The target was a response regulator transcription factor from Actinomyces israelii, or possibly one domain of it.

Target sequence: MGAAARGETVPGVDWAAALDADGDFVKEHLTSTEARVLACYASGATSTAVAQEMGLSPCTVNTYVSRIRDKYRAVGRPVCSRVDLFRRAVEDGLLPCVCCS

Starting antibody Fv, numbered sequentially along its heavy (H:) and light (L:) chains: VH: EVQLQESGPSLVKPSQTLSLTCSVTGDSSTISEWSWIRKFPGNKLEYMGYIFNSGLINYHPSLKSRISITRDTSKNQYYLQLNSVTTEDTATYYCARNNLAYWGQGTSVTVSS VL: DIVLTQSPATLSVTPGDSVSLSCRASQSVEDELHWYQQKSHESPRLLIKYGSTLESGIPSRFSGSGSGTDFTLSINSVETEDFGMYFCQQSYSQSETFGGGTKLEIK

A model of the two together, with the target as the first chain:
Amino acid sequence: MGAAARGETVPGVDWAAALDADGDFVKEHLTSTEARVLACYASGATSTAVAQEMGLSPCTVNTYVSRIRDKYRAVGRPVCSRVDLFRRAVEDGLLPCVCCS
Amino acid sequence: EVQLQESGPSLVKPSQTLSLTCSVTGDSSTISEWSWIRKFPGNKLEYMGYIFNSGLINYHPSLKSRISITRDTSKNQYYLQLNSVTTEDTATYYCARNNLAYWGQGTSVTVSS
Amino acid sequence: DIVLTQSPATLSVTPGDSVSLSCRASQSVEDELHWYQQKSHESPRLLIKYGSTLESGIPSRFSGSGSGTDFTLSINSVETEDFGMYFCQQSYSQSETFGGGTKLEIK
Repeated sequence: MGAAARGETVPGVDWAAALDADGDFVKEHLTSTEARVLACYASGATSTAVAQEMGLSPCTVNTYVSRIRDKYRAVGRPVCSRVDLFRRAVEDGLLPCVCCS
Repeated sequence: EVQLQESGPSLVKPSQTLSLTCSVTGDSSTISEWSWIRKFPGNKLEYMGYIFNSGLINYHPSLKSRISITRDTSKNQYYLQLNSVTTEDTATYYCARNNLAYWGQGTSVTVSS
Repeated sequence: DIVLTQSPATLSVTPGDSVSLSCRASQSVEDELHWYQQKSHESPRLLIKYGSTLESGIPSRFSGSGSGTDFTLSINSVETEDFGMYFCQQSYSQSETFGGGTKLEIK
């Protein structure tokens, strides 16, 4: 696998990704702020929109995203793209599965 | 820009369910987050939980068995239910937009026989 | 839960004095510590976020410092409008908590 996260770049939602959520990853590995950033950023919000909602600078939001990616990589669940982050957020219960509606 | 107003009963009997509504005016998005906080007699604050417009919910663990936070985004309303209340649930209840620091006026709730 | 201990419980000062309020966390919260003011009959108001960032619209006489476990809110030259309760809050753990508060009152 090259640098791209194959399969996870498919548009929209991947129903299969929602089935294997690690319910404890958020509680064990992410701070409350990181969980909020993940939920917002993974849903497609710009760094500027997330920053406005959370009272952060866009640079700080990007730092949080980098930390989140590092934490996923540390447990063997690497994230290369925003679609990958969306899939992880659905798996871990931070976002609803939109394809199930 | 955002305004929040809590509403609900001021008196609830023990063992009943407390139900409160937060009515919101102003713009919001799927990433907007709405929180419930309460202030006990004696000025002690407790973070109860939050909900995103997208549906993500988080509850404080001490309340997880009794609390429900829901929303109706078409009405811009956010709801708190707290089951099986006791006199220890007497407090002023606030809704807030946690990350933009907007707080409602608060509504005082007494749990008493 | 992470316990936030605020001291002193009450601080009596004359307008014009400079003061420091302490918040100590039972474990590191990194920079995820925020300060709120609540005046009588008002809702809480965010003053300082993420340890040291001044919220928009808050007077520059307020400042925050610290990281990890020890945090300070400083008010340079207290004004009569500053009297009230001050709370710290951490957003590090998923079980977010507030400190017990410091009452700033007129001497």

Every structure and effect reported here was computed by modelling, not measured.

For the first round, H:N99→Q + L:S91→T + L:Q94→W, the predicted binding verdict was neutral. H:Q99 lay more closely against target R36, and L:T91 kept its hydrogen bonds to target T33 (unprefixed residues are the target's throughout). L:W94 spread over V26, K27 and A35 but gave up the glutamine's bond to the T31 backbone. The starting design remained the current lead.

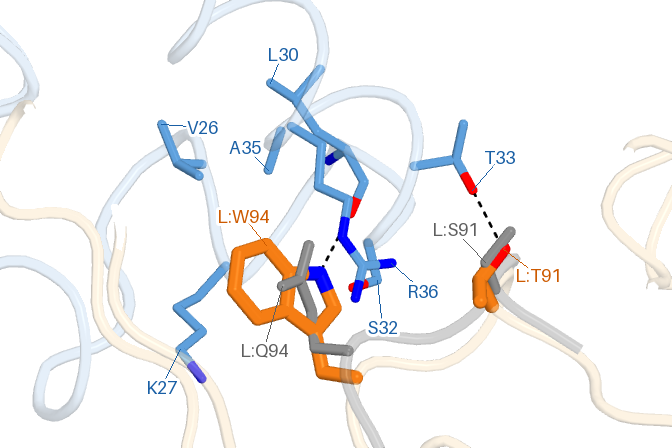
L:Q94→W and L:S91→T near target V26, K27, S32 and T33, with old side chains gray, new ones orange and target residues blue. Here and below, any dashes link polar atoms that lie close in one sampled model; a bond that most other predictions lack is treated as absent in the text.

H:L56→Y, in CDR-H2, was predicted to be beneficial for binding. The leucine had touched A39 and L94; in an altered binding position, the tyrosine reached V26, G93 and L94. Its broad ring probably covered this nonpolar patch better. The variant became the current lead.

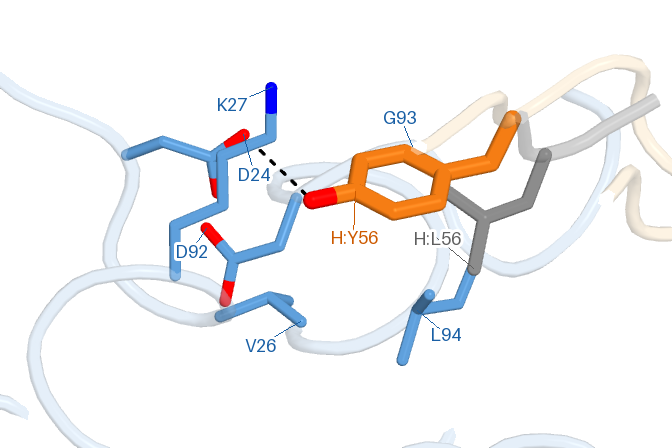
H:L56→Y near target V26, G93 and L94.

With H:S54→F + L:S91→T + L:E96→D, the binder was computed to bind more strongly than the current lead. H:F54 traded the serine's hydrogen bonds to the G93 and L94 backbone for nonpolar contact with A39 and L95, and the binder resettled with H:I31 and H:F52 against C40. In CDR-L3, L:T91 still bonded to S32 and T33, and L:D96 preserved the salt bridge to R36. Greater hydrophobic burial was a plausible cause, though no mutation was isolated. All three were kept.

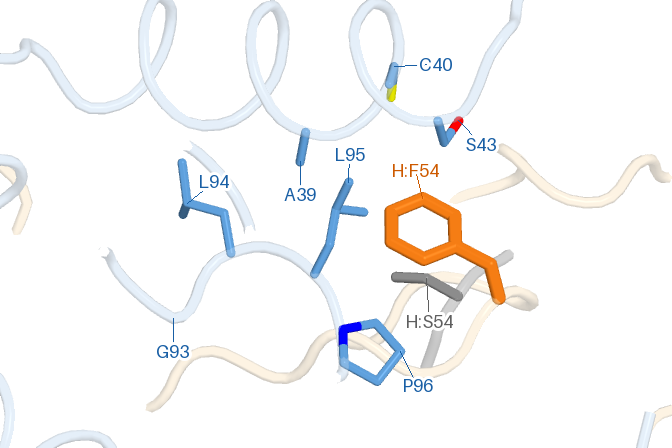
H:S54→F near target A39, C40, L94 and L95.

After H:Y50→V + H:F54→K + H:Y59→M, expected affinity fell sharply. The variant could not be placed reliably on the target, so its contacts were unknown. It lacked the rings that had rested on R36 (H:Y50) and on A39 and L95 (H:F54), and lysine would presumably suit that nonpolar surface poorly. H:Y59 had made no lasting contact. The set was discarded.

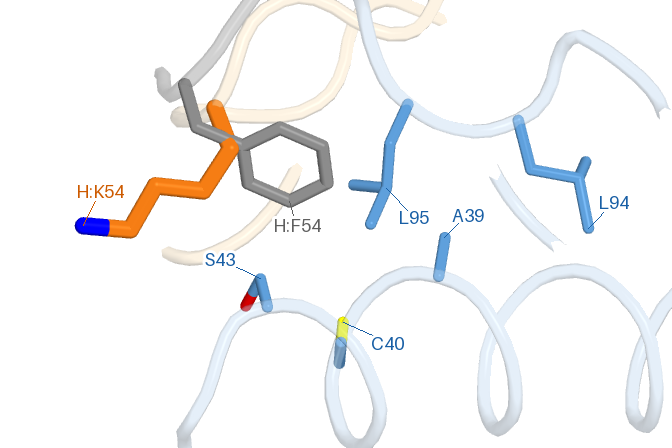
H:F54→K, overlaid on the earlier complex, near target A39 and L95.

The computed outcome of H:I31→G + H:Y50→S + H:Y56→F + H:Y59→A was strongly negative for binding. In CDR-H1, H:I31 had nestled among C40, A45, A49, V50 and E53, whereas glycine only grazed E53. H:S50 lost R36, and the binder moved. H:F56 retained G93 and L94, and position 59 stayed clear of the target, so the truncations at 31 and 50 were the likelier causes. None was retained.

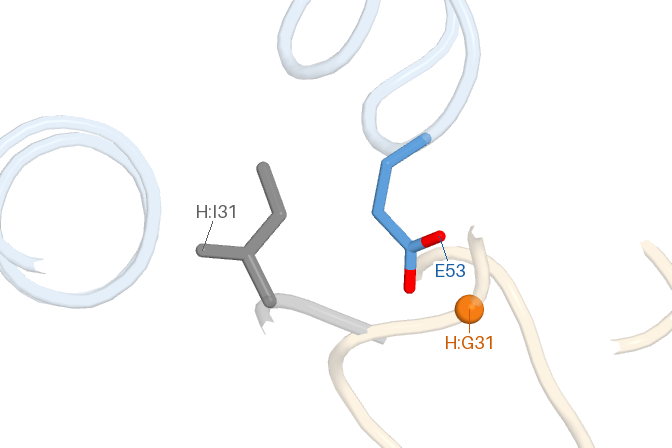
H:I31→G near target E53.

For H:E33→T, the predicted verdict was unfavorable. The glutamate had formed a salt bridge with R36, which the short, neutral threonine scarcely reached. Losing that pairing with little in return probably explained the decline, and the current lead stood.

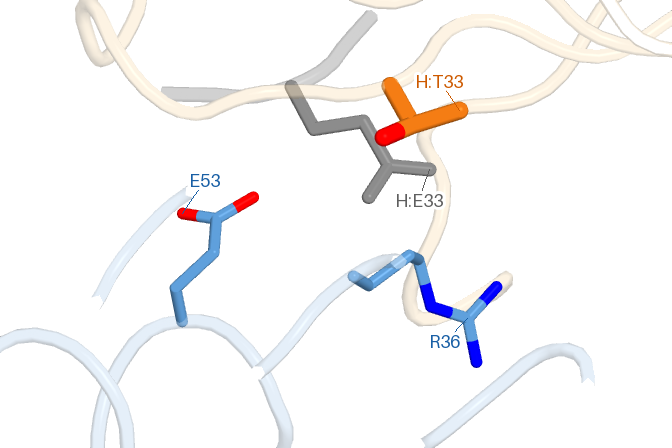
H:E33→T near target R36 and E53.

H:A101→M, in CDR-H3, was predicted to be neutral for binding. Methionine reached G55, where alanine had made no consistent contact, but this small addition apparently counted for little. It was not adopted in this round.

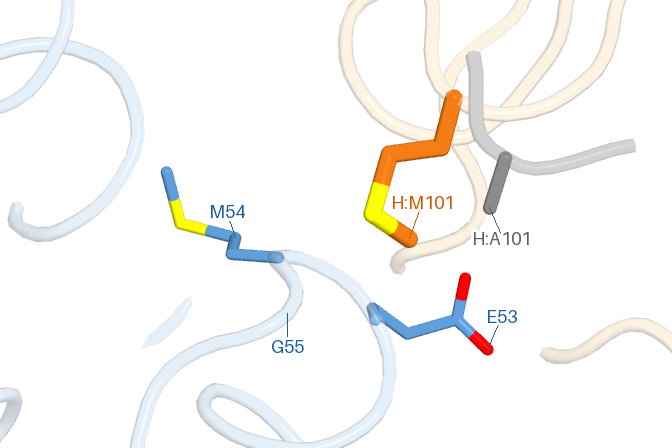
H:A101→M near target E53, M54 and G55.

The variant H:W34→D + H:N98→S was modelled as binding more strongly than the current lead. H:N98 had simply leaned on E53, whereas the serine hydroxyl hydrogen-bonded to it. H:F54 added C40 and S43, although H:R97 lost its salt bridge to E53 and H:I31 left A49 and V50. Neither residue at H:34 engaged the target, so any effect there was presumably indirect. Both mutations were carried forward.

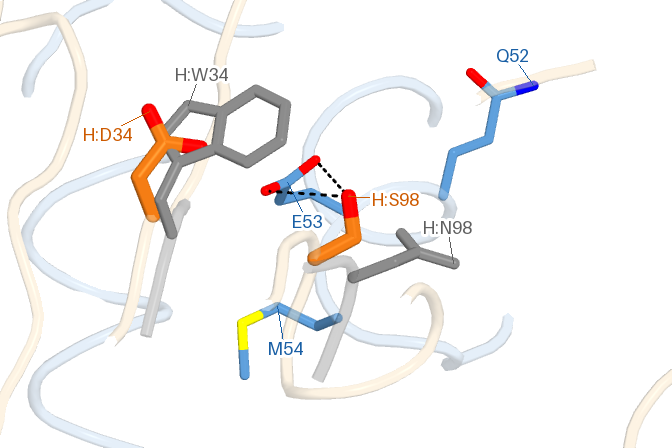
H:N98→S and H:W34→D, with target Q52, E53 and M54.

With H:E33→L + H:N99→Q + H:A101→M + L:G51→A, expected affinity increased. H:L33 surrendered the salt bridge to R36 but kept a backbone hydrogen bond to E53 and laid its side chain against that residue. H:Q99, longer than the asparagine that had only skirted the target, bonded to T33 and R36 and touched M54. H:M101 met G55, while L:51 remained out of contact. Unlike the earlier threonine variant, this one offered R36 a new partner, which may have offset the lost charge pair. The four entered the current lead together.

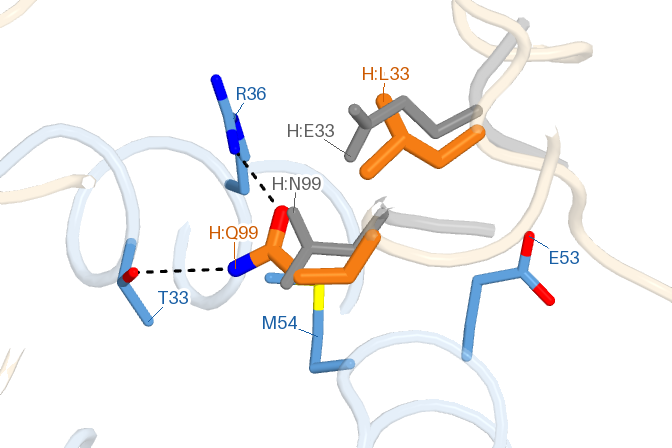
H:E33→L and H:N99→Q near target T33, R36, E53 and M54.

The computed outcome of H:N53→L + L:Q94→W was markedly negative. H:L53 took up contacts with A39 and C40, which the asparagine had not made, while H:F54 lost both. L:W94 again exchanged the T31 backbone bond for wider surface contact. Since the tryptophan had been tolerated in the first round, competition within CDR-H2 seemed the likelier explanation, though the backgrounds differed. The pair was dropped.

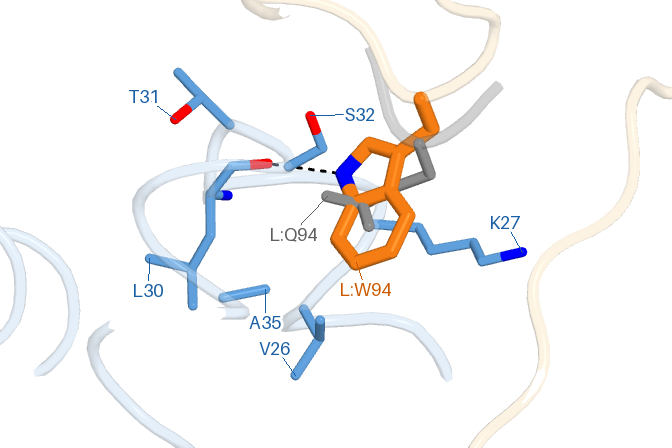
L:Q94→W near target V26, K27, L30 and T31.

For H:L33→R + H:F52→W, the predicted verdict was highly unfavorable. No trustworthy arrangement of the complex emerged. H:L33 had adjoined E53, and H:F52 had covered R36 and C40; arginine might have been repelled by nearby R36, and tryptophan might have been too bulky. Neither was kept.

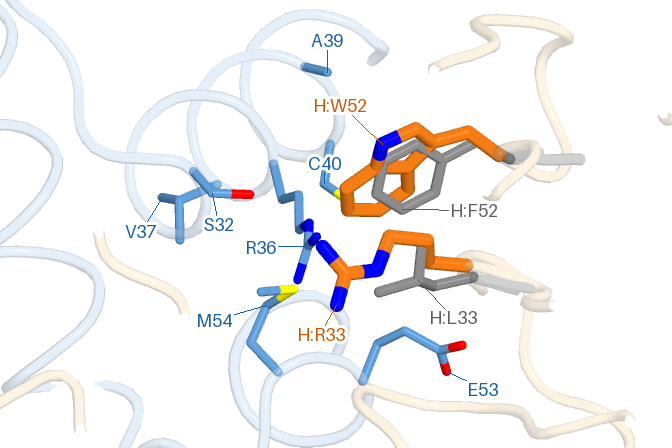
H:F52→W and H:L33→R, overlaid on the earlier complex, near target R36, C40 and E53.

H:S29→G + H:S32→I + H:L33→I + H:S98→N was predicted to be severely detrimental. H:I33 and H:N98 both lost their predecessors' hydrogen bonds to E53 and lay toward R36 instead. H:G29 only brushed E53, and H:I32 made no persistent contact. As the binder moved, H:I31 left A45 and H:Y50 left R36, losses that new backbone bonds from H:T30 and H:I31 apparently did not repay. The current lead was unchanged.

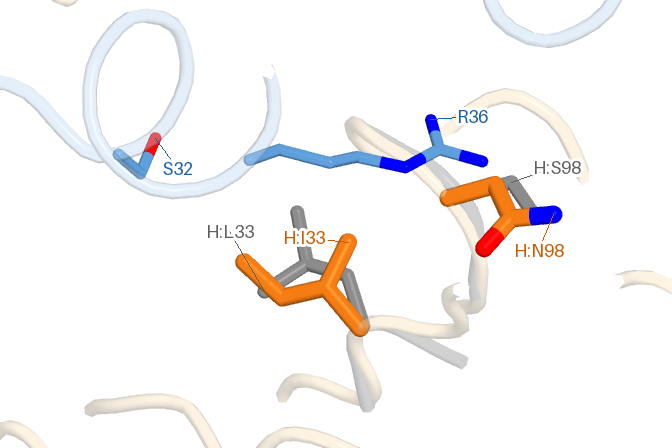
H:L33→I and H:S98→N near target S32 and R36.

With H:N53→L + H:F54→I + H:Y56→L + L:Q94→L, the binder was computed to bind more weakly than the current lead. H:L53 again claimed A39 and C40. In a displaced complex, H:I54 and H:L56 abandoned the rings' contacts around L94 and L95 for M1, P96, V13 and W15. L:L94, lacking an amide, lost the bonds to L30 and T31 and touched L19. Hydrophobicity alone seemed insufficient to hold the original site, and the variant was set aside.

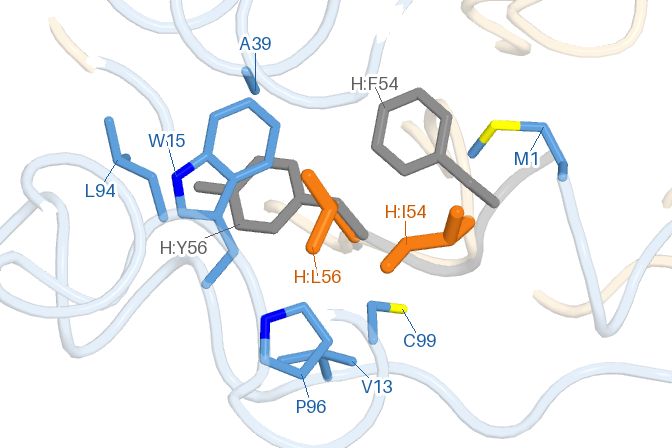
H:F54→I and H:Y56→L near target M1, V13, W15 and P96.

After H:L33→K, expected affinity dropped steeply. Rather than pairing with E53, the lysine lost the leucine's contacts there and hydrogen-bonded to S32. The repositioned binder also parted H:I31 from A45 and H:Y50 from R36. Together with the arginine variant, this suggested that positive charge was unwelcome so near R36. Leucine was retained.

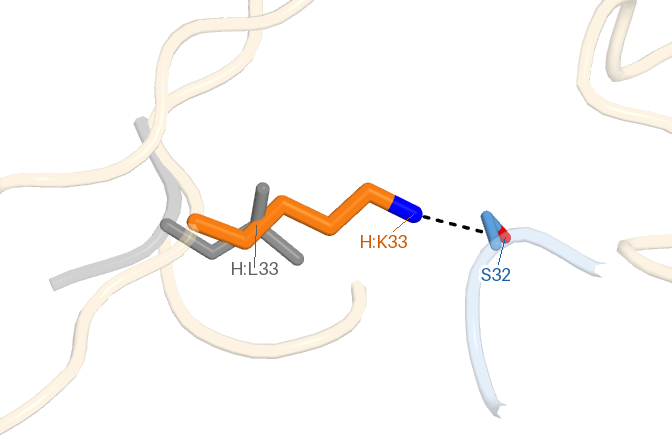
H:L33→K near target S32.

The computed outcome of L:E55→H, in CDR-L2, was flat. Neither side chain held a contact with the target, which probably explained the indifference, and the mutation was not taken up.

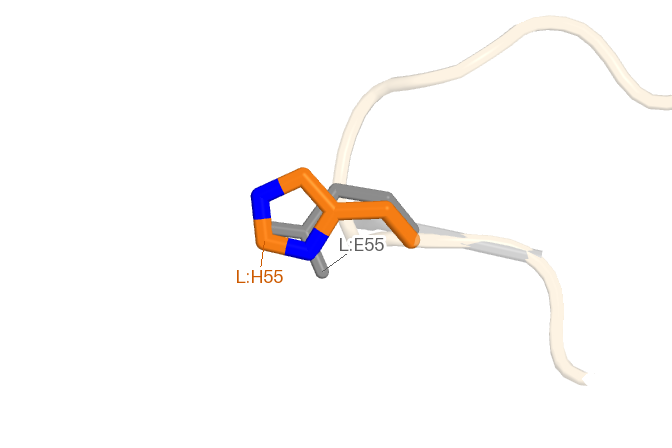
L:E55→H, with no target residue close enough to be drawn.

The best design overall was that of the ninth round, combining H:E33→L + H:W34→D + H:S54→F + H:L56→Y + H:N98→S + H:N99→Q + H:A101→M + L:G51→A + L:S91→T + L:E96→D. It was predicted to bind far better than the starting design, with moderate confidence in the modelled interface.

Its sequence: VH: EVQLQESGPSLVKPSQTLSLTCSVTGDSSTISLDSWIRKFPGNKLEYMGYIFNFGYINYHPSLKSRISITRDTSKNQYYLQLNSVTTEDTATYYCARSQLMYWGQGTSVTVSS VL: DIVLTQSPATLSVTPGDSVSLSCRASQSVEDELHWYQQKSHESPRLLIKYASTLESGIPSRFSGSGSGTDFTLSINSVETEDFGMYFCQQTYSQSDTFGGGTKLEIK

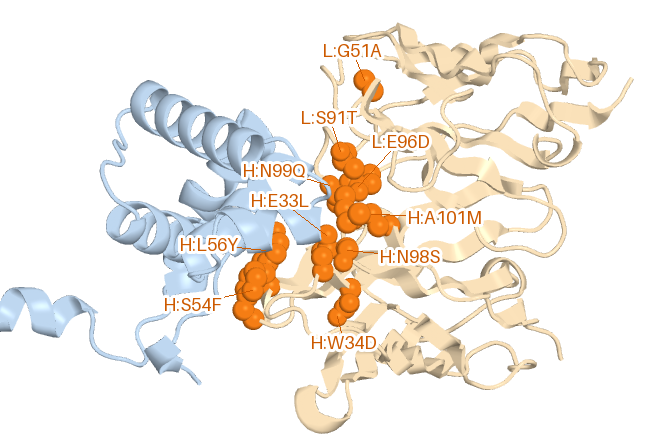
The whole final complex, with the target pale blue, the binder pale orange and side chains that differ from the start as orange spheres.

Overall, the predictions favored a hydrophobic grip beside a polar network. The grip came from isoleucine at H:31 against C40 and A45, and from aromatic rings at H:50 and H:52 over R36, at H:54 against A39, C40 and L95, and at H:56 against G93 and L94. The network paired an acid at L:96 with R36, glutamine at H:99 with T33 and R36, and serine at H:98 with E53, while L:E32, L:T91, L:Y92 and L:Q94 hydrogen-bonded along L30 to T33. At H:33, the favored designs carried glutamate or, alongside H:Q99, leucine. The predictions argued against threonine or a positive charge there and, less certainly because these changes came in groups, against shrinking H:I31, removing the CDR-H2 rings or crowding H:F54 with leucine at H:53.